Student: What surface does this nanobody cover?

Tutor: A mostly helical patch of 4-carboxymuconolactone decarboxylase from Deinococci, mixing charged and hydrophobic side chains. Every structure and binding effect here is inferred by computation, not observed.

Student: The target is: MSESDARTVLWGRQRERIEDRLRDLDPDLARYVLEFAYGEVYERPGLDLKTKELLACVMLMSLGNPDELKTHLRGALRAGASEEELRETLLFAIPYLGFPRVVGAMQALRELLEARKKER

The starting nanobody is: QVQLVESGGALVQPGGSLRLSCAASGFAVSTNIMRWYRQAPGKEREWVAGIFSNNSGTKYEDSVKGRFTISRDDARNTVYLQMNSLKPEDTAVYYCAKEAMEFFFGLSDYWGQGTQVTVSS

The two are predicted to dock like this:
């Protein structure tokens, strides 16, 4: 039986630092992000955490916010997605989001993967 | 370019006091979360204290609470660690760190070169 909640899986040892950063930014926004988004919506049992993160990546790609997209690409890897699954997820978006959104997302993925290599 | 320079480390006797300084450049300490870490020989680096941006508060590791005080001087762009009632277990290299945001949420730090604090009889 898993004892880990979504934030522990997605953020690992950085969980407290991320929570502190959000609270430092704005305590009301942090409460909504931590308690509602991650505490309720992410904890719904109908989709596994990996699937939720892949969906988040596609939705964030459509909004064009590459920093937030990188956060959820990293979250998807931590939730068990492979690099190939991430590539396939982004490519699948082409018929719906078009090439410019997907080109931007591929660049964000490349930057994330390069940053992870430097950390190792 | 982000740069952090620690100073103030010294050899002191148990019960003594020191103030460490961290001079920052390339960013404003007032709008960033700043932290002190320490690393004793043969041990992993451990968090000691943090100061949040814009008077949002401070946090401390339990073993230093009540003895150490983190503060900052926004005009000089400098973070301080006042260390009182020093104990031999406080012996370590102390590092100042700025939390990075540009790669991904809260995962990287910029570090200084460290300053040595030695507490011994």
């Amino acid at each position: 039986m898993s004892e880990s909640d979504a934030r522990t899986v997605l953020w690992g040892r950085q969980r407290e630092r991320i929570e502190d950063r959000l609270r430092d930014l704005d305590p009301d926004l942090a409460r909504y992000v931590l308690e509602f988004a991650y505490g309720e919506v992410y904890e719904r049992p109908g989709l596994d955490l990996k699937t939720k993160e892949l969906l988040a990546c596609v939705m964030l790609m459509s909004l064009g916010n590459p920093d937030e997209l990188k956060t959820h690409l990293r979250g998807a890897l931590r939730a068990g997605a492979s690099e190939e699954e991430l590539r396939e997820t982004l490519l699948f978006a082409i018929p719906y989001l078009g090439f410019p959104r997907v080109v931007g997302a591929m660049q964000a993925l490349r930057e994330l993967l390069e940053a992870r290599k430097k950390e190792r | 370019q982000v740069q952090l320079v620690e100073s103030g480390g010294a050899l002191v006797q148990p019960g003594g006091s020191l103030r460490l300084s961290c001079a920052a450049s390339g960013f404003a300490v007032s709008t960033n979360i700043m932290r002190w870490y320490r690393q004793a020989p043969g041990k992993e680096r451990e968090w000691v204290a943090g100061i949040f941006s814009n008077n949002s508060g401070t946090k401390y590791e339990d073993s230093v609470k009540g003895r150490f005080t983190i503060s900052r001087d926004d005009a000089r762009n400098t973070v301080y660690l006042q260390m009182n009632s020093l104990k031999p277990e406080d012996t370590a290299v102390y590092y100042c760190a700025k939390e990075a945001m540009e790669f991904f949420f809260g995962l990287s730090d910029y570090w200084g070169q460290g300053t040595q604090v030695t507490v011994s009889s």

Numbering is sequential along each chain, not by antibody convention. What does L107→E + S108→W do in the binder's CDR3?

Tutor: L107 rests against target Q14, and S108 grazes target R17. The variant is computed to be unfavorable. It has no reliable pose, so contacts cannot say why.

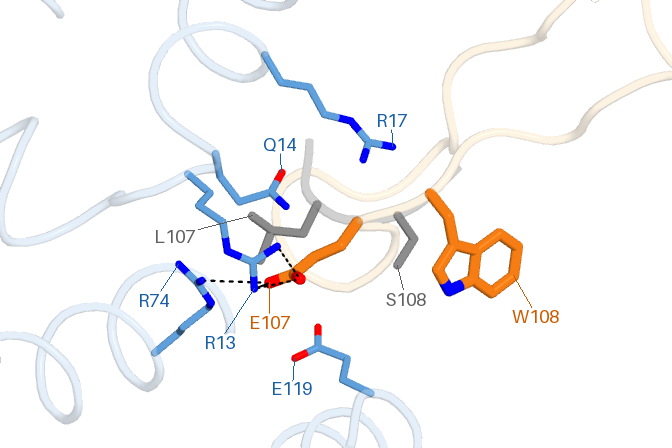
L107→E + S108→W near target Q14 and R17, with old side chains gray, new ones orange and target residues blue. The close-ups each come from a single predicted structure, whose polar contacts are dashed; only those that persist from model to model count as bonds in the text.

Student: And I33→V + E99→Q?

Tutor: I33, in CDR1, touches target R21 and D24; E99, in CDR3, forms salt bridges with target R17 and R21. This pair computes as unfavorable, with no dependable pose. Neutralizing E99 may contribute, but its effect isn't isolated.

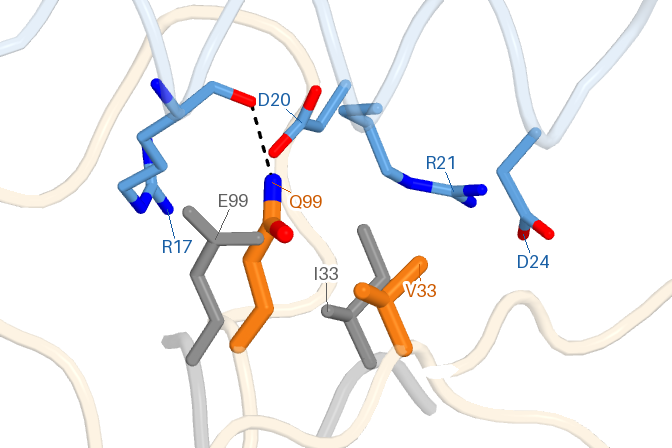
I33→V + E99→Q beside target R17, R21 and D24.

Student: What about F52→Q + G106→W?

Tutor: F52, in CDR2, lies against target D20 and D24, while G106 skims target Q14 and R21. The computed effect is neutral, so the start remains the working design. Q52 hydrogen-bonds to target D20's backbone and W106 reaches target Q14, R74 and E119, but binder M101 leaves target R21. Gains and losses may cancel.

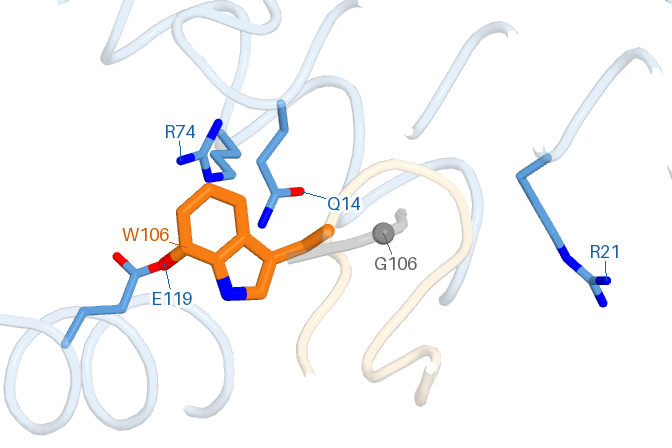
G106→W among target Q14, R74 and E119.

Student: How does R35→D + S108→N fare?

Tutor: R35 sits near target R17, a like charge that S108 brushes. Although an acid looks complementary, the variant is computed to be unfavorable. Its placement is too uncertain to explain that.

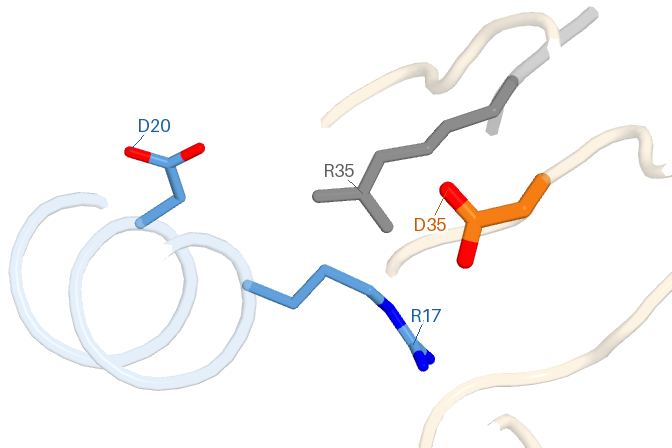
R35→D near target R17 and D20.

Student: And S53→H + F105→Y?

Tutor: S53 hydrogen-bonds to target D24 through both backbone and side chain; F105 nestles against target I18, L22 and T71. The prediction is unfavorable, without a trustworthy pose. Either larger side chain might fit poorly.

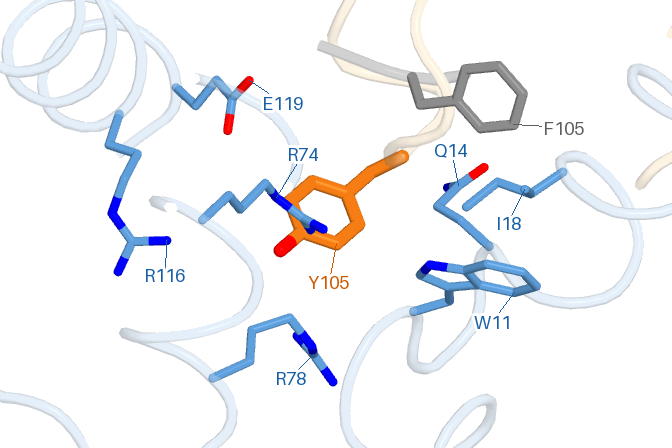
F105→Y overlaid on the earlier pose, near target W11, I18 and R74.

Student: What comes of N54→R + G106→E?

Tutor: N54 has no steady partner, and G106 only skims the target. This is computed to be favorable and becomes the working design. R54 hydrogen-bonds to the backbone of target D24 and L25 and leans on P27, while E106 forms a salt bridge with target R74. Both longer side chains reach new partners, so either could be responsible.

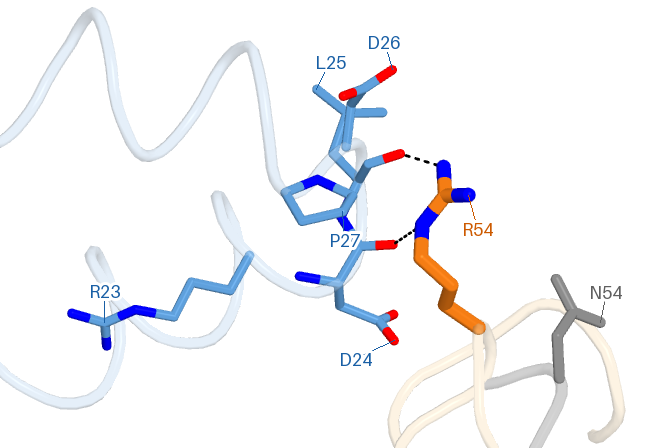
N54→R near target D24, L25 and P27, with the old binder overlaid on the new pose.

Student: And A100→T + E106→Y?

Tutor: A100's backbone hydrogen-bonds to target R21, and E106 has that salt bridge. The pair computes as favorable and is carried forward. T100 hardly meets R21, but Y106 lies against target R74 and hydrogen-bonds to target E119, while binder F103 gains target R74 and L112. Added aromatic packing may outweigh the lost polar contacts.

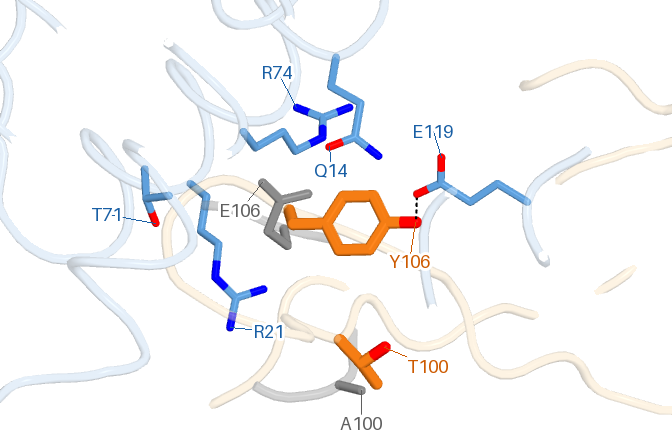
A100→T + E106→Y with target R21, R74 and E119.

Student: What does F103→V do alone?

Tutor: F103 spans target D67, K70, T71, R74 and L112. The substitution is computed to be strongly unfavorable. Valine keeps only K70, apparently too short to bridge this surface as the ring does.

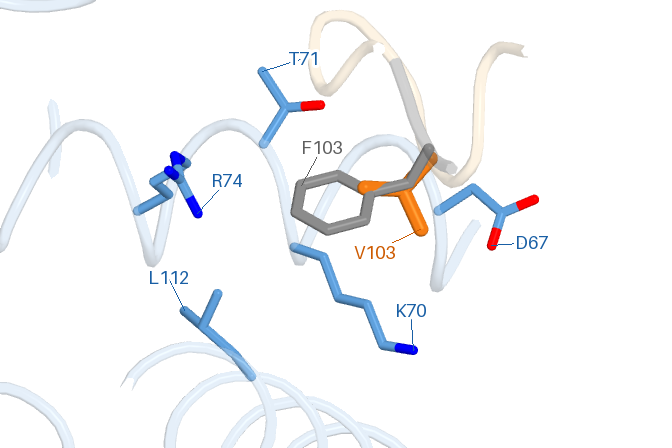
F103→V among target D67, K70, T71, R74 and L112.

Student: And R35→K + F105→Y?

Tutor: R35 touches target R17, and F105 occupies a pocket of target W11, I18, L22, Y38 and T71. The computed result is unfavorable. K35 still faces a like charge, and Y105 keeps the same neighbors. Burying a hydroxyl may be costly, though K35 also loses its packing against R17.

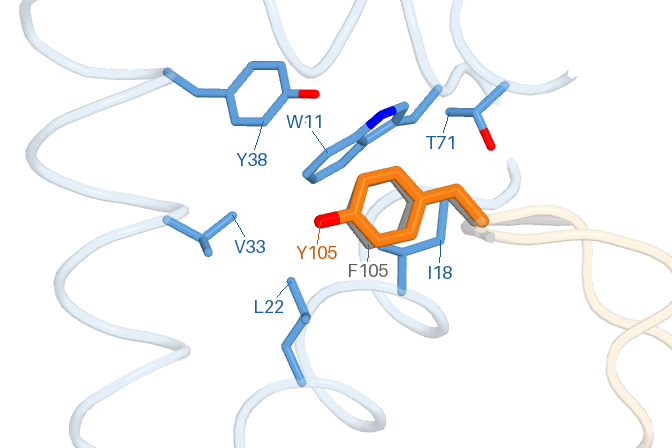
F105→Y amid target W11, I18, L22, Y38 and T71.

Student: How about M101→W?

Tutor: M101 rests on target R21. Tryptophan is computed to be favorable and joins the working design. It keeps R21 and adds target I18, while binder E99 gains a backbone hydrogen bond to R21. The broad indole probably covers more nonpolar surface.

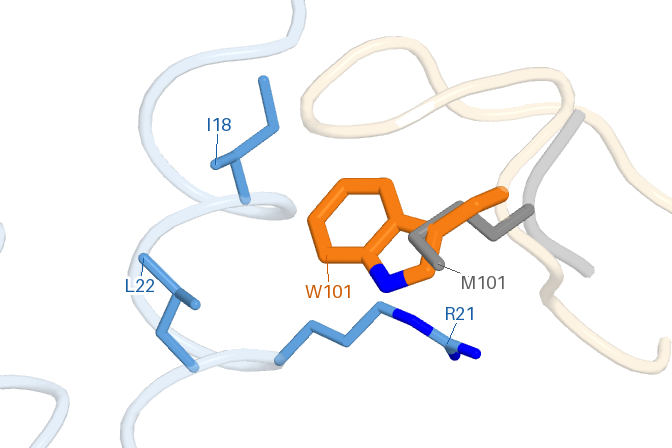
M101→W beside target I18, R21 and L22.

Student: And R54→K + L107→A?

Tutor: R54 engages target D24, L25 and P27; L107 lies across target Q14, R17 and I18. Together the substitutions compute as strongly unfavorable. K54 merely grazes D24, A107 retains just a backbone hydrogen bond to Q14, and binder E99 loses its salt bridge to target R21. Lysine lacks arginine's branched set of donors and alanine lacks leucine's reach, so both may matter.

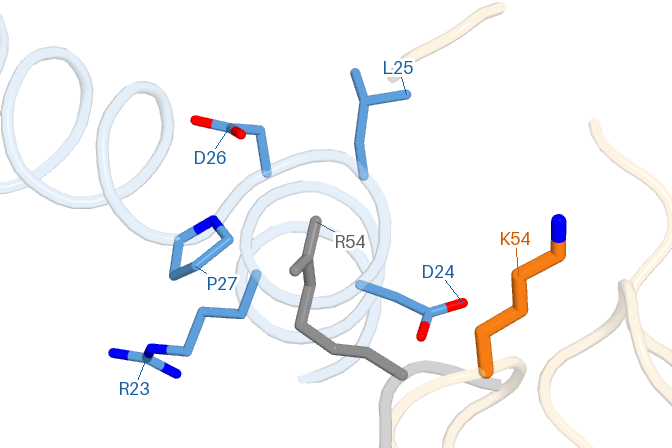
R54→K near target D24, L25 and P27.

Student: What happens with W101→V + F105→L?

Tutor: W101 covers target I18 and R21, and F105 sits in its pocket. Shrinking both is computed to be unfavorable. V101 loses I18 and L105 loses target Y38, suggesting that hydrophobicity needs enough size behind it.

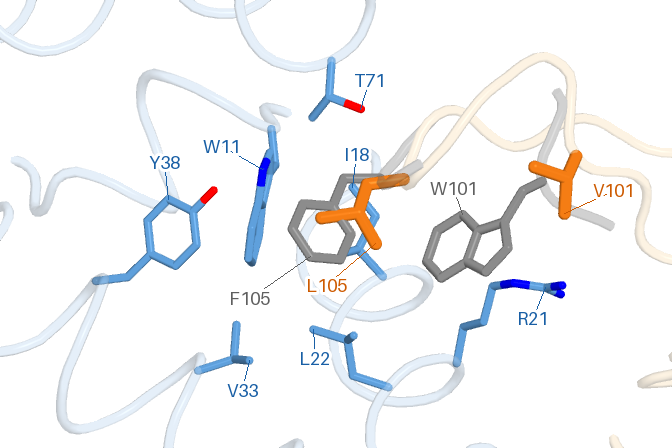
W101→V + F105→L with target I18, R21 and Y38.

Student: And F52→K + F105→W?

Tutor: F52 covers target D20 and D24, while F105 has its pocket by target W11 and L22. The prediction is strongly unfavorable, and no credible pose emerges. Tryptophan may overfill the pocket, or lysine may replace the ring's packing poorly despite the nearby acids.

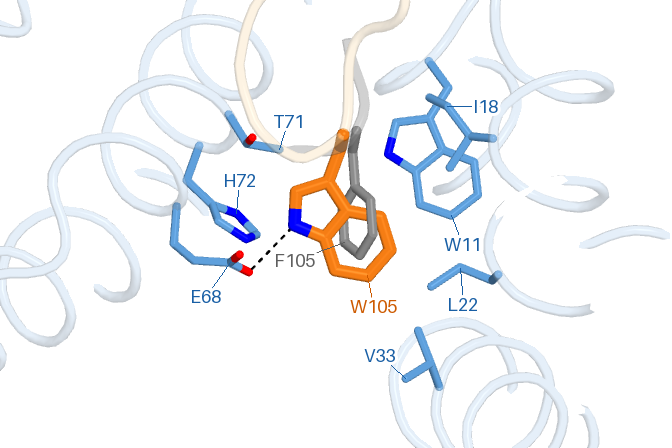
F105→W near target W11, I18, L22 and T71.

Student: What of W101→Q + Y106→E?

Tutor: W101 touches target I18 and R21; Y106 meets target Q14, R74 and E119. This variant is computed to be unfavorable. Q101 hydrogen-bonds to R21 but gives up I18, and E106 regains the R74 salt bridge while sitting near E119. Lost packing and repulsion between the acids are both plausible causes.

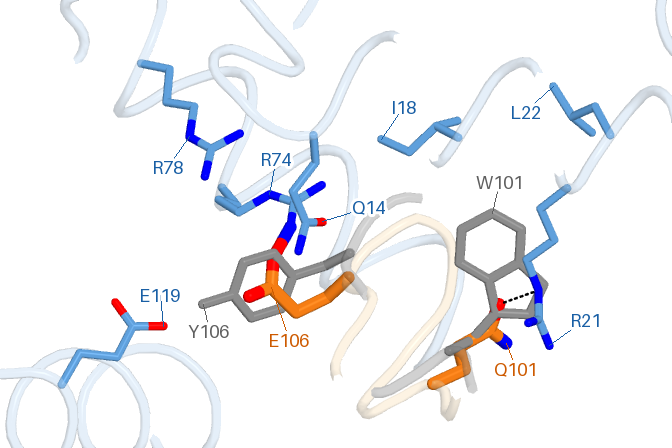
W101→Q + Y106→E with target I18, R21, R74 and E119.

Student: And E102→R?

Tutor: E102 makes no lasting target contact. Reversing its charge computes as unfavorable. R102 only brushes target A115, so the contacts leave this unexplained.

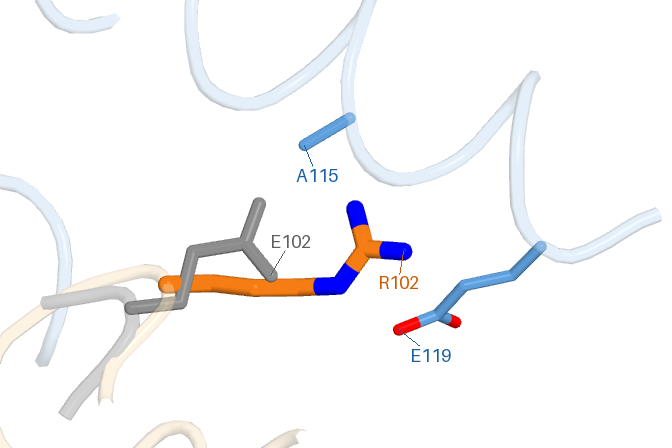
E102→R near target A115 and E119.

Student: How does S53→H + R54→Y fare?

Tutor: Both old residues hydrogen-bond to target D24, and R54 also to target L25. The pair is computed to be unfavorable. Their backbone bonds to D24 survive, and Y54 still rests on target D24 and P27, but the side-chain hydrogen bonds vanish, which is the likely cost.

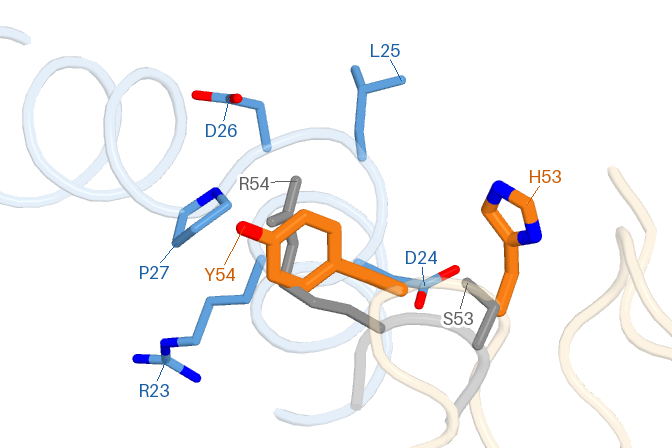
S53→H + R54→Y beside target D24, L25 and P27.

Student: Which design comes out best overall?

Tutor: The working design with N54→R + A100→T + M101→W + G106→Y. It is computed to be far more favorable than the start, with moderate confidence in its predicted interface. Its sequence is: QVQLVESGGALVQPGGSLRLSCAASGFAVSTNIMRWYRQAPGKEREWVAGIFSRNSGTKYEDSVKGRFTISRDDARNTVYLQMNSLKPEDTAVYYCAKETWEFFFYLSDYWGQGTQVTVSS

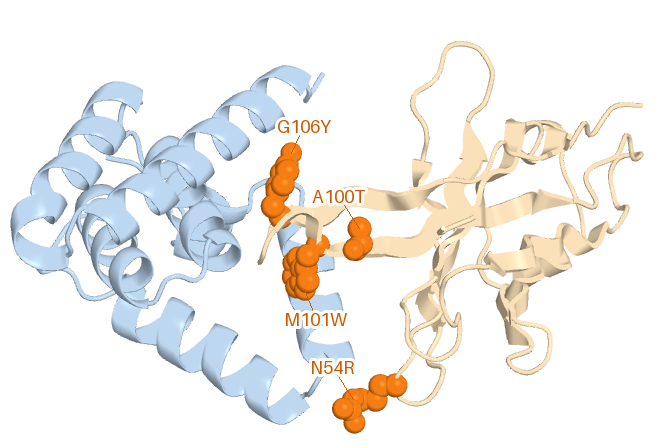
The final complex, target pale blue and binder pale orange, with the substituted side chains as orange spheres.

Student: So what does this target want from a binder?

Tutor: The predictions favor an aromatic CDR3. Single substitutions support F103 spanning target T71, R74 and L112, and W101 over target I18 and R21. Paired substitutions suggest, less directly, F105 in the hydrophobic pocket, Y106 by target R74 and E119, and L107 along target Q14, R17 and I18.

Around that core, the predictions favor polar anchors: an acid at binder position 99 facing target R17 and R21, and binder S53 and R54 hydrogen-bonding around target D24. They argue against shrinking the CDR3 rings, making binder position 105 larger or more polar, and putting arginine at 102. Even swaps that look conservative or charge-matched deserve caution, since several appear in unfavorable variants.